Student: The target is the four helix bundle protein from Bacteria candidate phyla: MTTSNPLPEKALRFSIHAVQVCQKMIKQREYVLSKQLLKSATSIGANIEEAKYAQSKRDFLSKMNIALKEASETQYWIKVIRASGYGSDEVWNPLATEAHELTALLVAITKTLKRKLQLENDDHC

The starting nanobody is: QVQLVESGGGSVQAGGSLRLSCVASGDTDSLDAMGWFRQAPGKEREGVAALIVIAGFTYYADSVKGRFTVSLDNAKNTVYLQMNSLKPEDTALYYCAASSSYIKDPLLAGNYDYWGQGTQVTVSA

A model of the two together, with the target as the first chain:
């Protein structure tokens, strides 16, 4: 059994998918919300890539927390755009599912990193 | 304490492929990083490919990028090195390594705590 979808690969795939969806919005002359969605969605992967060169476990956690915040903002923009009547469930359901999965993975990763950092600190008490 | 056992080495003609396996046993939950290193006769040991266990970040030496892929199967505690488009220059003794500490340079051998015995890879012209 080979590795499943590592976080960086999953984030890249999501970013590409978000670009494709935003291009459809632009063709329908929606320029404002599409820009917000594109910016937050691609920022998830950008911050994950920055973590590749983290200088410590704490620095790595900091980058993962930023990516998590961008994922939360991305889910918010998807909700706003759907509620405003742009696009169909066929377009939004796959992207929303991917955004939720990324968020859940980032929550799990940040929780694990916080626990490991706390264990390292407990040796001083 | 962690034990590492490599397998999958052998002889192959240039352009061929091999897949190395490294099975980890013992306190594997403590591992933060795993990697592959190689040493040719008369040369220093060099990093080939490595991964950070959490999130699945991967790192490659420039000489193997695009040809080698490192992966991890957590269920089997096994790290793999898929080697494609092999060249005579890839001939070396290949070692699996692991660390229970954070590694900011995963291709640097001095950062690793545990080492396997190595498996020979020979690529003929």
């Amino acid at each position: 059994m080979t590795t499943s979808n590592p976080l960086p690969e999953k984030a890249l795939r999501f970013s590409i998918h978000a670009v494709q969806v935003c291009q459809k919005m632009i063709k329908q002359r929606e320029y404002v919300l599409s820009k917000q969605l594109l910016k937050s969605a691609t920022s998830i992967g950008a911050n994950i890539e920055e973590a590749k060169y983290a200088q410590s476990k704490r620095d790595f956690l900091s980058k993962m927390n930023i990516a998590l915040k961008e994922a939360s903002e991305t889910q918010y923009w998807i909700k706003v755009i759907r509620a405003s009547g742009y696009g169909s469930d066929e377009v939004w359901n796959p992207l929303a599912t991917e955004a939720h999965e990324l968020t859940a993975l980032l929550v799990a990763i940040t929780k694990t990193l916080k626990r490991k950092l706390q264990l390292e600190n407990d040796d001083h008490c | 304490q962690v034990q590492l056992v490599e397998s999958g080495g052998g002889s192959v003609q240039a352009g061929g492929s091999l897949r190395l396996s490294c099975v980890a046993s013992g306190d594997t939950d403590s591992l933060d990083a795993m990697g592959w290193f190689r040493q040719a006769p008369g040369k220093e040991r060099e990093g080939v490919a490595a991964l950070i266990v959490i999130a699945g970040f991967t790192y490659y030496a420039d000489s193997v990028k695009g040809r080698f892929t490192v992966s991890l199967d957590n269920a089997k505690n096994t790290v793999y090195l898929q080697m494609n488009s092999l060249k005579p220059e890839d001939t070396a003794l290949y070692y699996c390594a692991a660390s229970s500490s954070y590694i900011k340079d995963p291709l640097l051998a001095g950062n690793y705590d545990y080492w396997g015995q190595g498996t020979q890879v020979t690529v003929s012209a």

Tutor: None of these binders has been made or assayed, so all structures and outcomes are predictions.

Student: Numbering each chain sequentially, what does F57I in the binder's CDR2 do?

Tutor: It is predicted to be helpful. Phenylalanine lies against target P8, I48, A51, K52 and F60, and isoleucine keeps only P8, K52 and F60. Binder Y102 gains contact with target A54, while binder A55 loses its packing against target L7 and binder T58 its backbone hydrogen bond to target K52. A compact hydrophobic side chain may fit better, though the contacts don't explain the gain. F57I is carried forward.

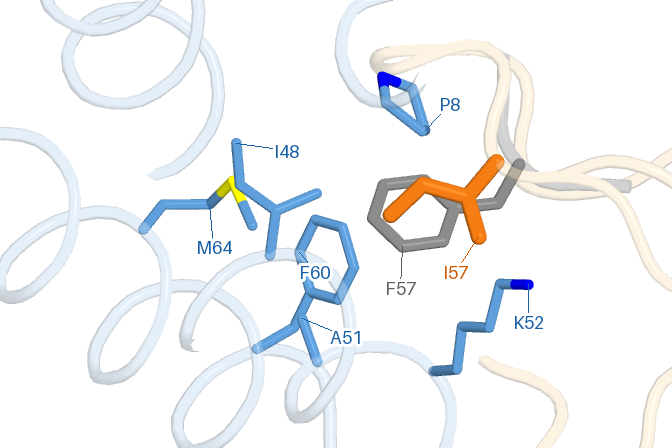
F57I is shown with the old side chain in gray, the new one in orange, and target P8, I48, A51, K52, F60 and M64 in blue. The close-ups each come from a single predicted structure, whose polar contacts are dashed; the text follows the consensus of the predictions, so the two can differ.

Student: What about I54T, also in CDR2?

Tutor: Predicted affinity decreases. Isoleucine rests against I109, T112 and L113 on a target helix, whereas threonine reaches only L113. Although binder A55 gains contact with target F60, the smaller, more polar residue probably covers this largely hydrophobic patch less well. I54 stays.

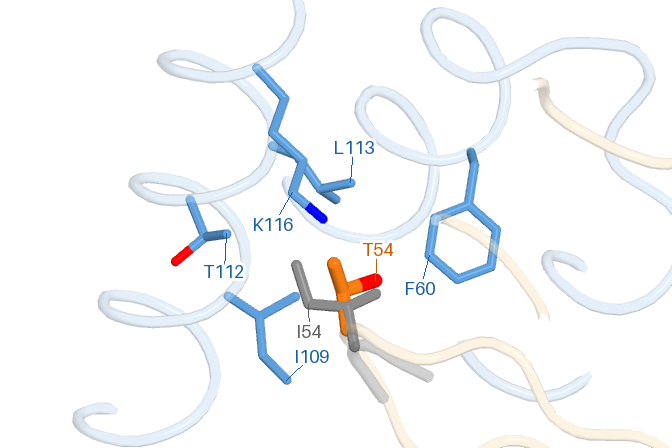
I54T is shown with target F60, I109, T112, L113 and K116.

Student: How does D29Q in CDR1 fare?

Tutor: It is predicted to be harmless, about level with the best design so far. Aspartate and glutamine both merely graze target K116, which suggests the charge here matters little. Binder A55 regains its packing against target L7, but the substitution is not kept.

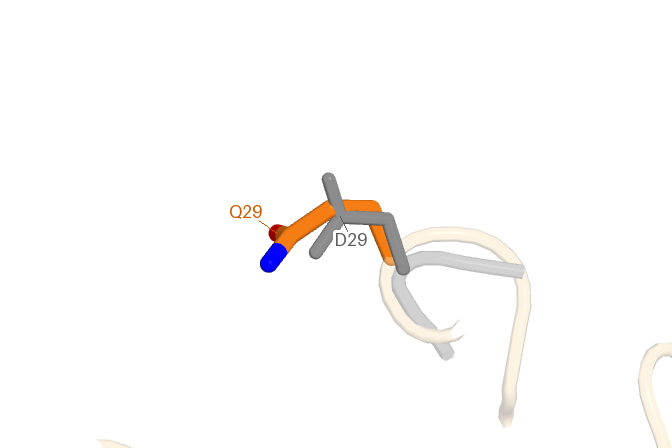
D29Q is shown with no target residue near enough to draw.

Student: And Y59E in CDR2?

Tutor: The modelled interface deteriorates sharply. Tyrosine lies along target K52 and hydrogen bonds to its backbone, while glutamate finds no lasting contact, despite its opposite charge to that lysine. Binder Y102 also loses its hydrogen bond to target A54 and its packing against target Q55. The likely problem is that glutamate offers neither a ring nor a hydrogen bond donor.

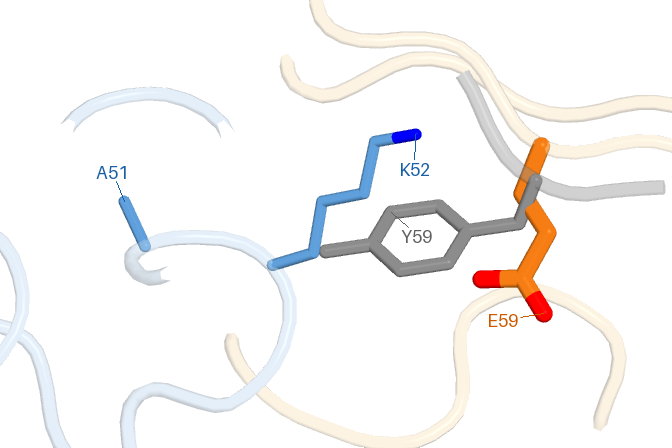
Y59E is shown beside target A51 and K52.

Student: What happens with Y59S?

Tutor: This too is predicted to be very harmful. Serine keeps neither interaction with target K52, and the backbone hydrogen bond between binder A55 and target L7 disappears. A hydroxyl apparently isn't enough without the ring that provides reach and packing surface. Y59 is retained.

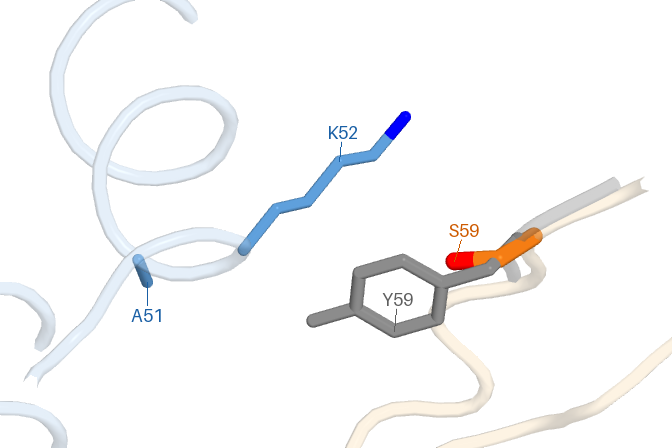
Y59S is shown beside target A51 and K52.

Student: In CDR3, what does K104L do?

Tutor: Predicted affinity decreases. Lysine touches and hydrogen bonds to Q55 in a target loop, but leucine only brushes target S56. Binder Y102 also trades contact with target Q55 for F60. This polar spot seems to suit a long side chain that can donate a hydrogen bond, and K104 stays.

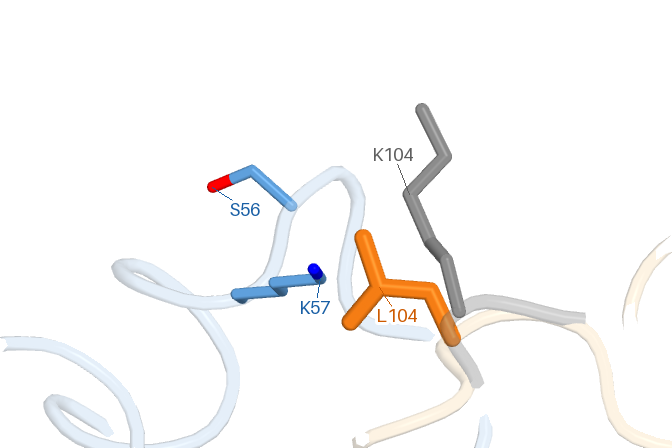
K104L is shown near target S56 and K57, with the old binder laid onto the new pose.

Student: Back in CDR2, how does the I54D candidate compare?

Tutor: The modelled interface deteriorates. Aspartate keeps contact with target T112 and lies against target K116, forming a salt bridge, but it gives up I109 and L113. Binder A55 gains contact with target F60 and loses its backbone hydrogen bond to target L7. The new charge pair apparently cannot repay those losses, so the candidate is dropped.

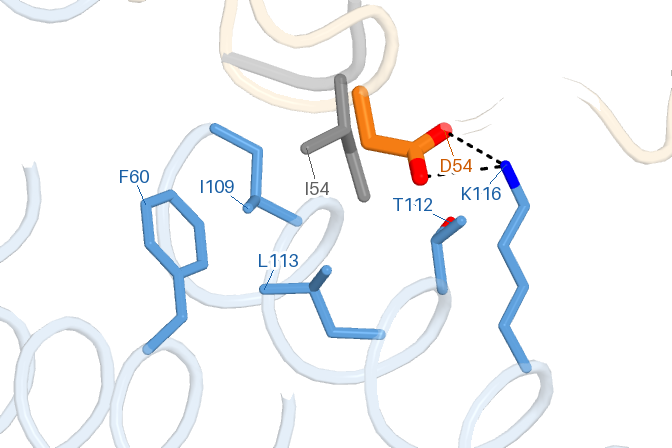
I54D is shown with target F60, I109, T112, L113 and K116.

Student: What about Y102R in CDR3?

Tutor: It is predicted to be very harmful. Tyrosine spreads across target A54, Q55, S56 and K57 and hydrogen bonds to the backbone of A54. With arginine the binder cannot be placed reliably, so its contacts are unknown. Losing the ring and bringing positive charge near target K57 are plausible causes.

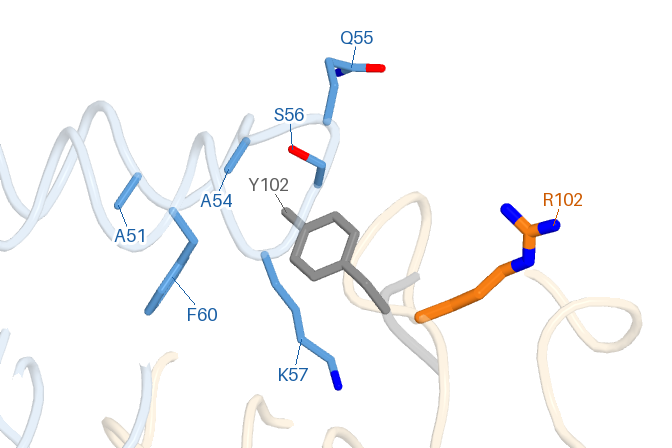
Y102R is shown with target A51, A54, Q55, S56, K57 and F60.

Student: And A55E in CDR2?

Tutor: Predicted affinity decreases greatly. In the best design so far, which still carries only F57I, this alanine makes a backbone-to-backbone hydrogen bond with target L7. Glutamate yields no trustworthy model of the complex. Perhaps a larger, charged side chain cannot settle among target L7, F60 and I109.

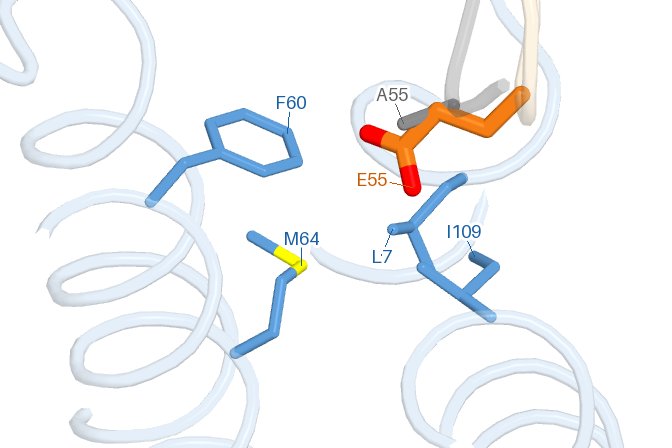
A55E is shown with target L7, F60, M64 and I109.

Student: What does Y102W do in CDR3?

Tutor: The modelled interface improves. Tryptophan preserves the hydrogen bond to the backbone of target A54 and the packing against A54, S56 and K57, while exchanging Q55 for F60. Binder A55 also settles against target L7 again. The larger ring system probably helps by reaching a hydrophobic neighbour while still offering a hydrogen bond donor. The best design so far becomes F57I+Y102W.

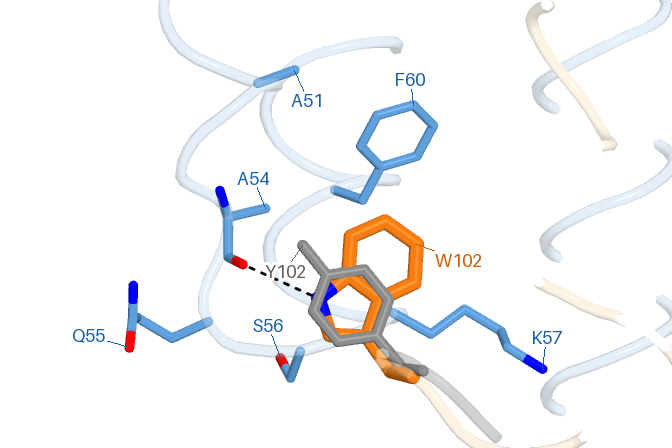
Y102W is shown with target A51, A54, Q55, S56, K57 and F60.

Student: How does I54V in CDR2 fare on that background?

Tutor: Predicted affinity is essentially unchanged. Valine touches target I109, T112 and L113 as isoleucine does, so a branched hydrophobic residue seems sufficient. Binder D29 loses a backbone hydrogen bond to target K116, and binder A55 loses its hydrogen bond and packing with target L7, at no evident cost. With nothing gained, I54 remains.

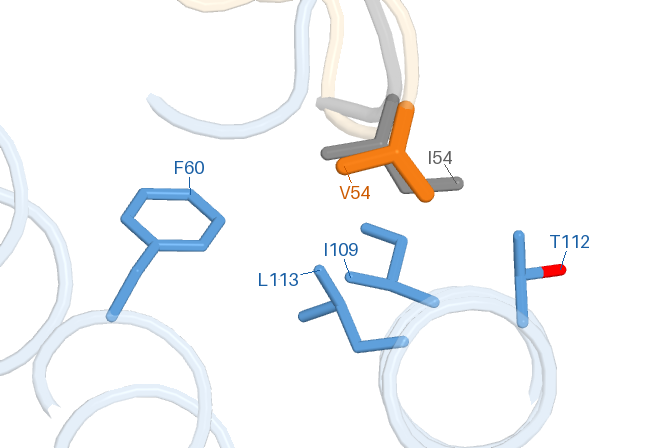
I54V is shown with target F60, I109, T112 and L113.

Student: And I54R?

Tutor: That substitution is predicted to be very harmful, and it is discarded. Isoleucine's contacts with target I109, T112 and L113 give way to a complex too uncertain to interpret. A long, charged side chain presumably suits this patch poorly, consistent with the hydrophobic preference suggested by threonine, aspartate and valine.

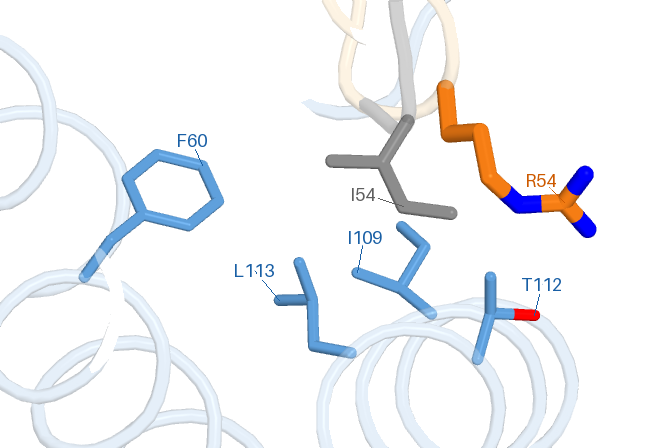
I54R is shown with target F60, I109, T112 and L113.

Student: At the neighbouring position, what about A55M?

Tutor: The modelled interface deteriorates severely. Alanine hydrogen bonds to the backbone of target L7 and nestles against L7 and F60, whereas methionine leaves the binder without a dependable placement. Since both charged and hydrophobic larger residues do badly, limited room is the likely explanation. A55 stays.

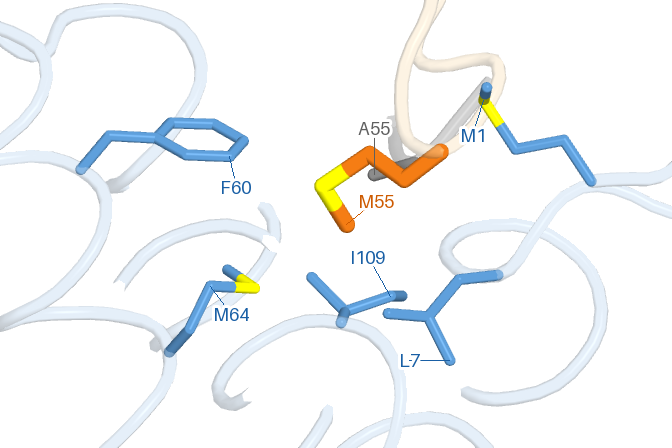
A55M is shown with target M1, L7, F60, M64 and I109.

Student: What does P106K in CDR3 do?

Tutor: Predicted affinity increases. Neither proline nor lysine makes persistent contact with the target, so the contacts don't explain it. An effect on loop shape or overall charge is possible, but that is conjecture. The best design so far is now F57I+Y102W+P106K.

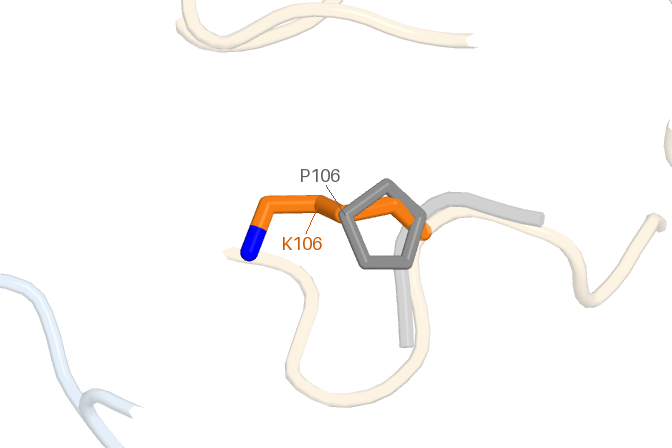
P106K is shown with no target residue near enough to draw.

Student: How does A55G in CDR2 compare?

Tutor: It is predicted to be harmful, and it is not kept. Glycine retains the backbone hydrogen bond with target L7 but loses alanine's packing against it, while binder I54 gains contact with target K116. Alanine's methyl group seems to fill a small space that glycine leaves empty and that glutamate or methionine would overfill.

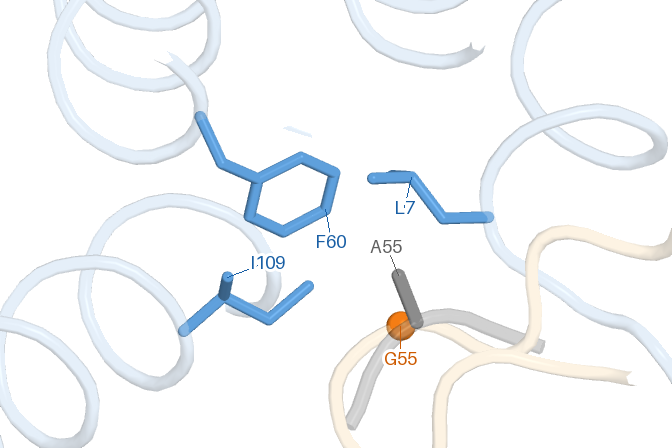
A55G is shown with target L7, F60 and I109.

Student: Which design comes out best overall?

Tutor: F57I+Y102W+P106K does. Its predicted affinity increases greatly over the start, although confidence in its modelled interface is only moderate. Its sequence is: QVQLVESGGGSVQAGGSLRLSCVASGDTDSLDAMGWFRQAPGKEREGVAALIVIAGITYYADSVKGRFTVSLDNAKNTVYLQMNSLKPEDTALYYCAASSSWIKDKLLAGNYDYWGQGTQVTVSA

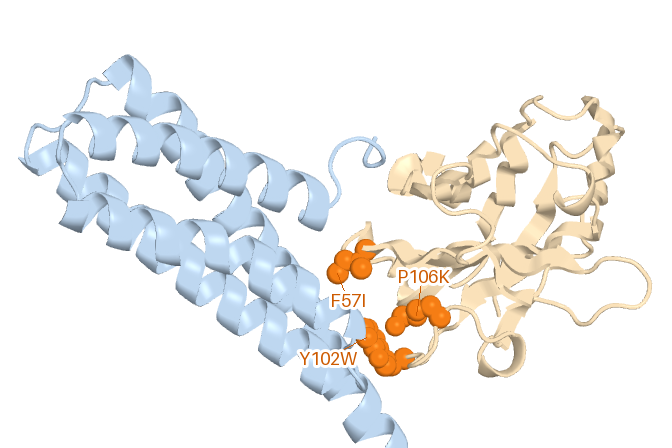
The whole final complex is shown with the target in pale blue, the binder in pale orange, and the side chains changed by F57I+Y102W+P106K as orange spheres.

Student: So what does this target want from a binder?

Tutor: The predictions favor an interface carried mainly by CDR2 and CDR3. In CDR2, they favor isoleucine or valine at binder position 54 against target I109, T112 and L113, and alanine at 55 beside target L7. Isoleucine is preferred to phenylalanine at binder position 57, and tyrosine at 59 supplies packing and a hydrogen bond to target K52.

In CDR3, they favor an aromatic hydrogen bond donor at 102, with tryptophan ahead of tyrosine, and lysine at 104 beside target Q55. Lysine is also preferred to proline at binder position 106, for unclear reasons. Binder D32 forms salt bridges with target K57 and K116 in both the starting and final models, though no candidate tests its importance.

The predictions argue against polar or charged residues at binder position 54, side chains larger or smaller than alanine at 55, removing the ring at 59 or 102, and leucine at 104.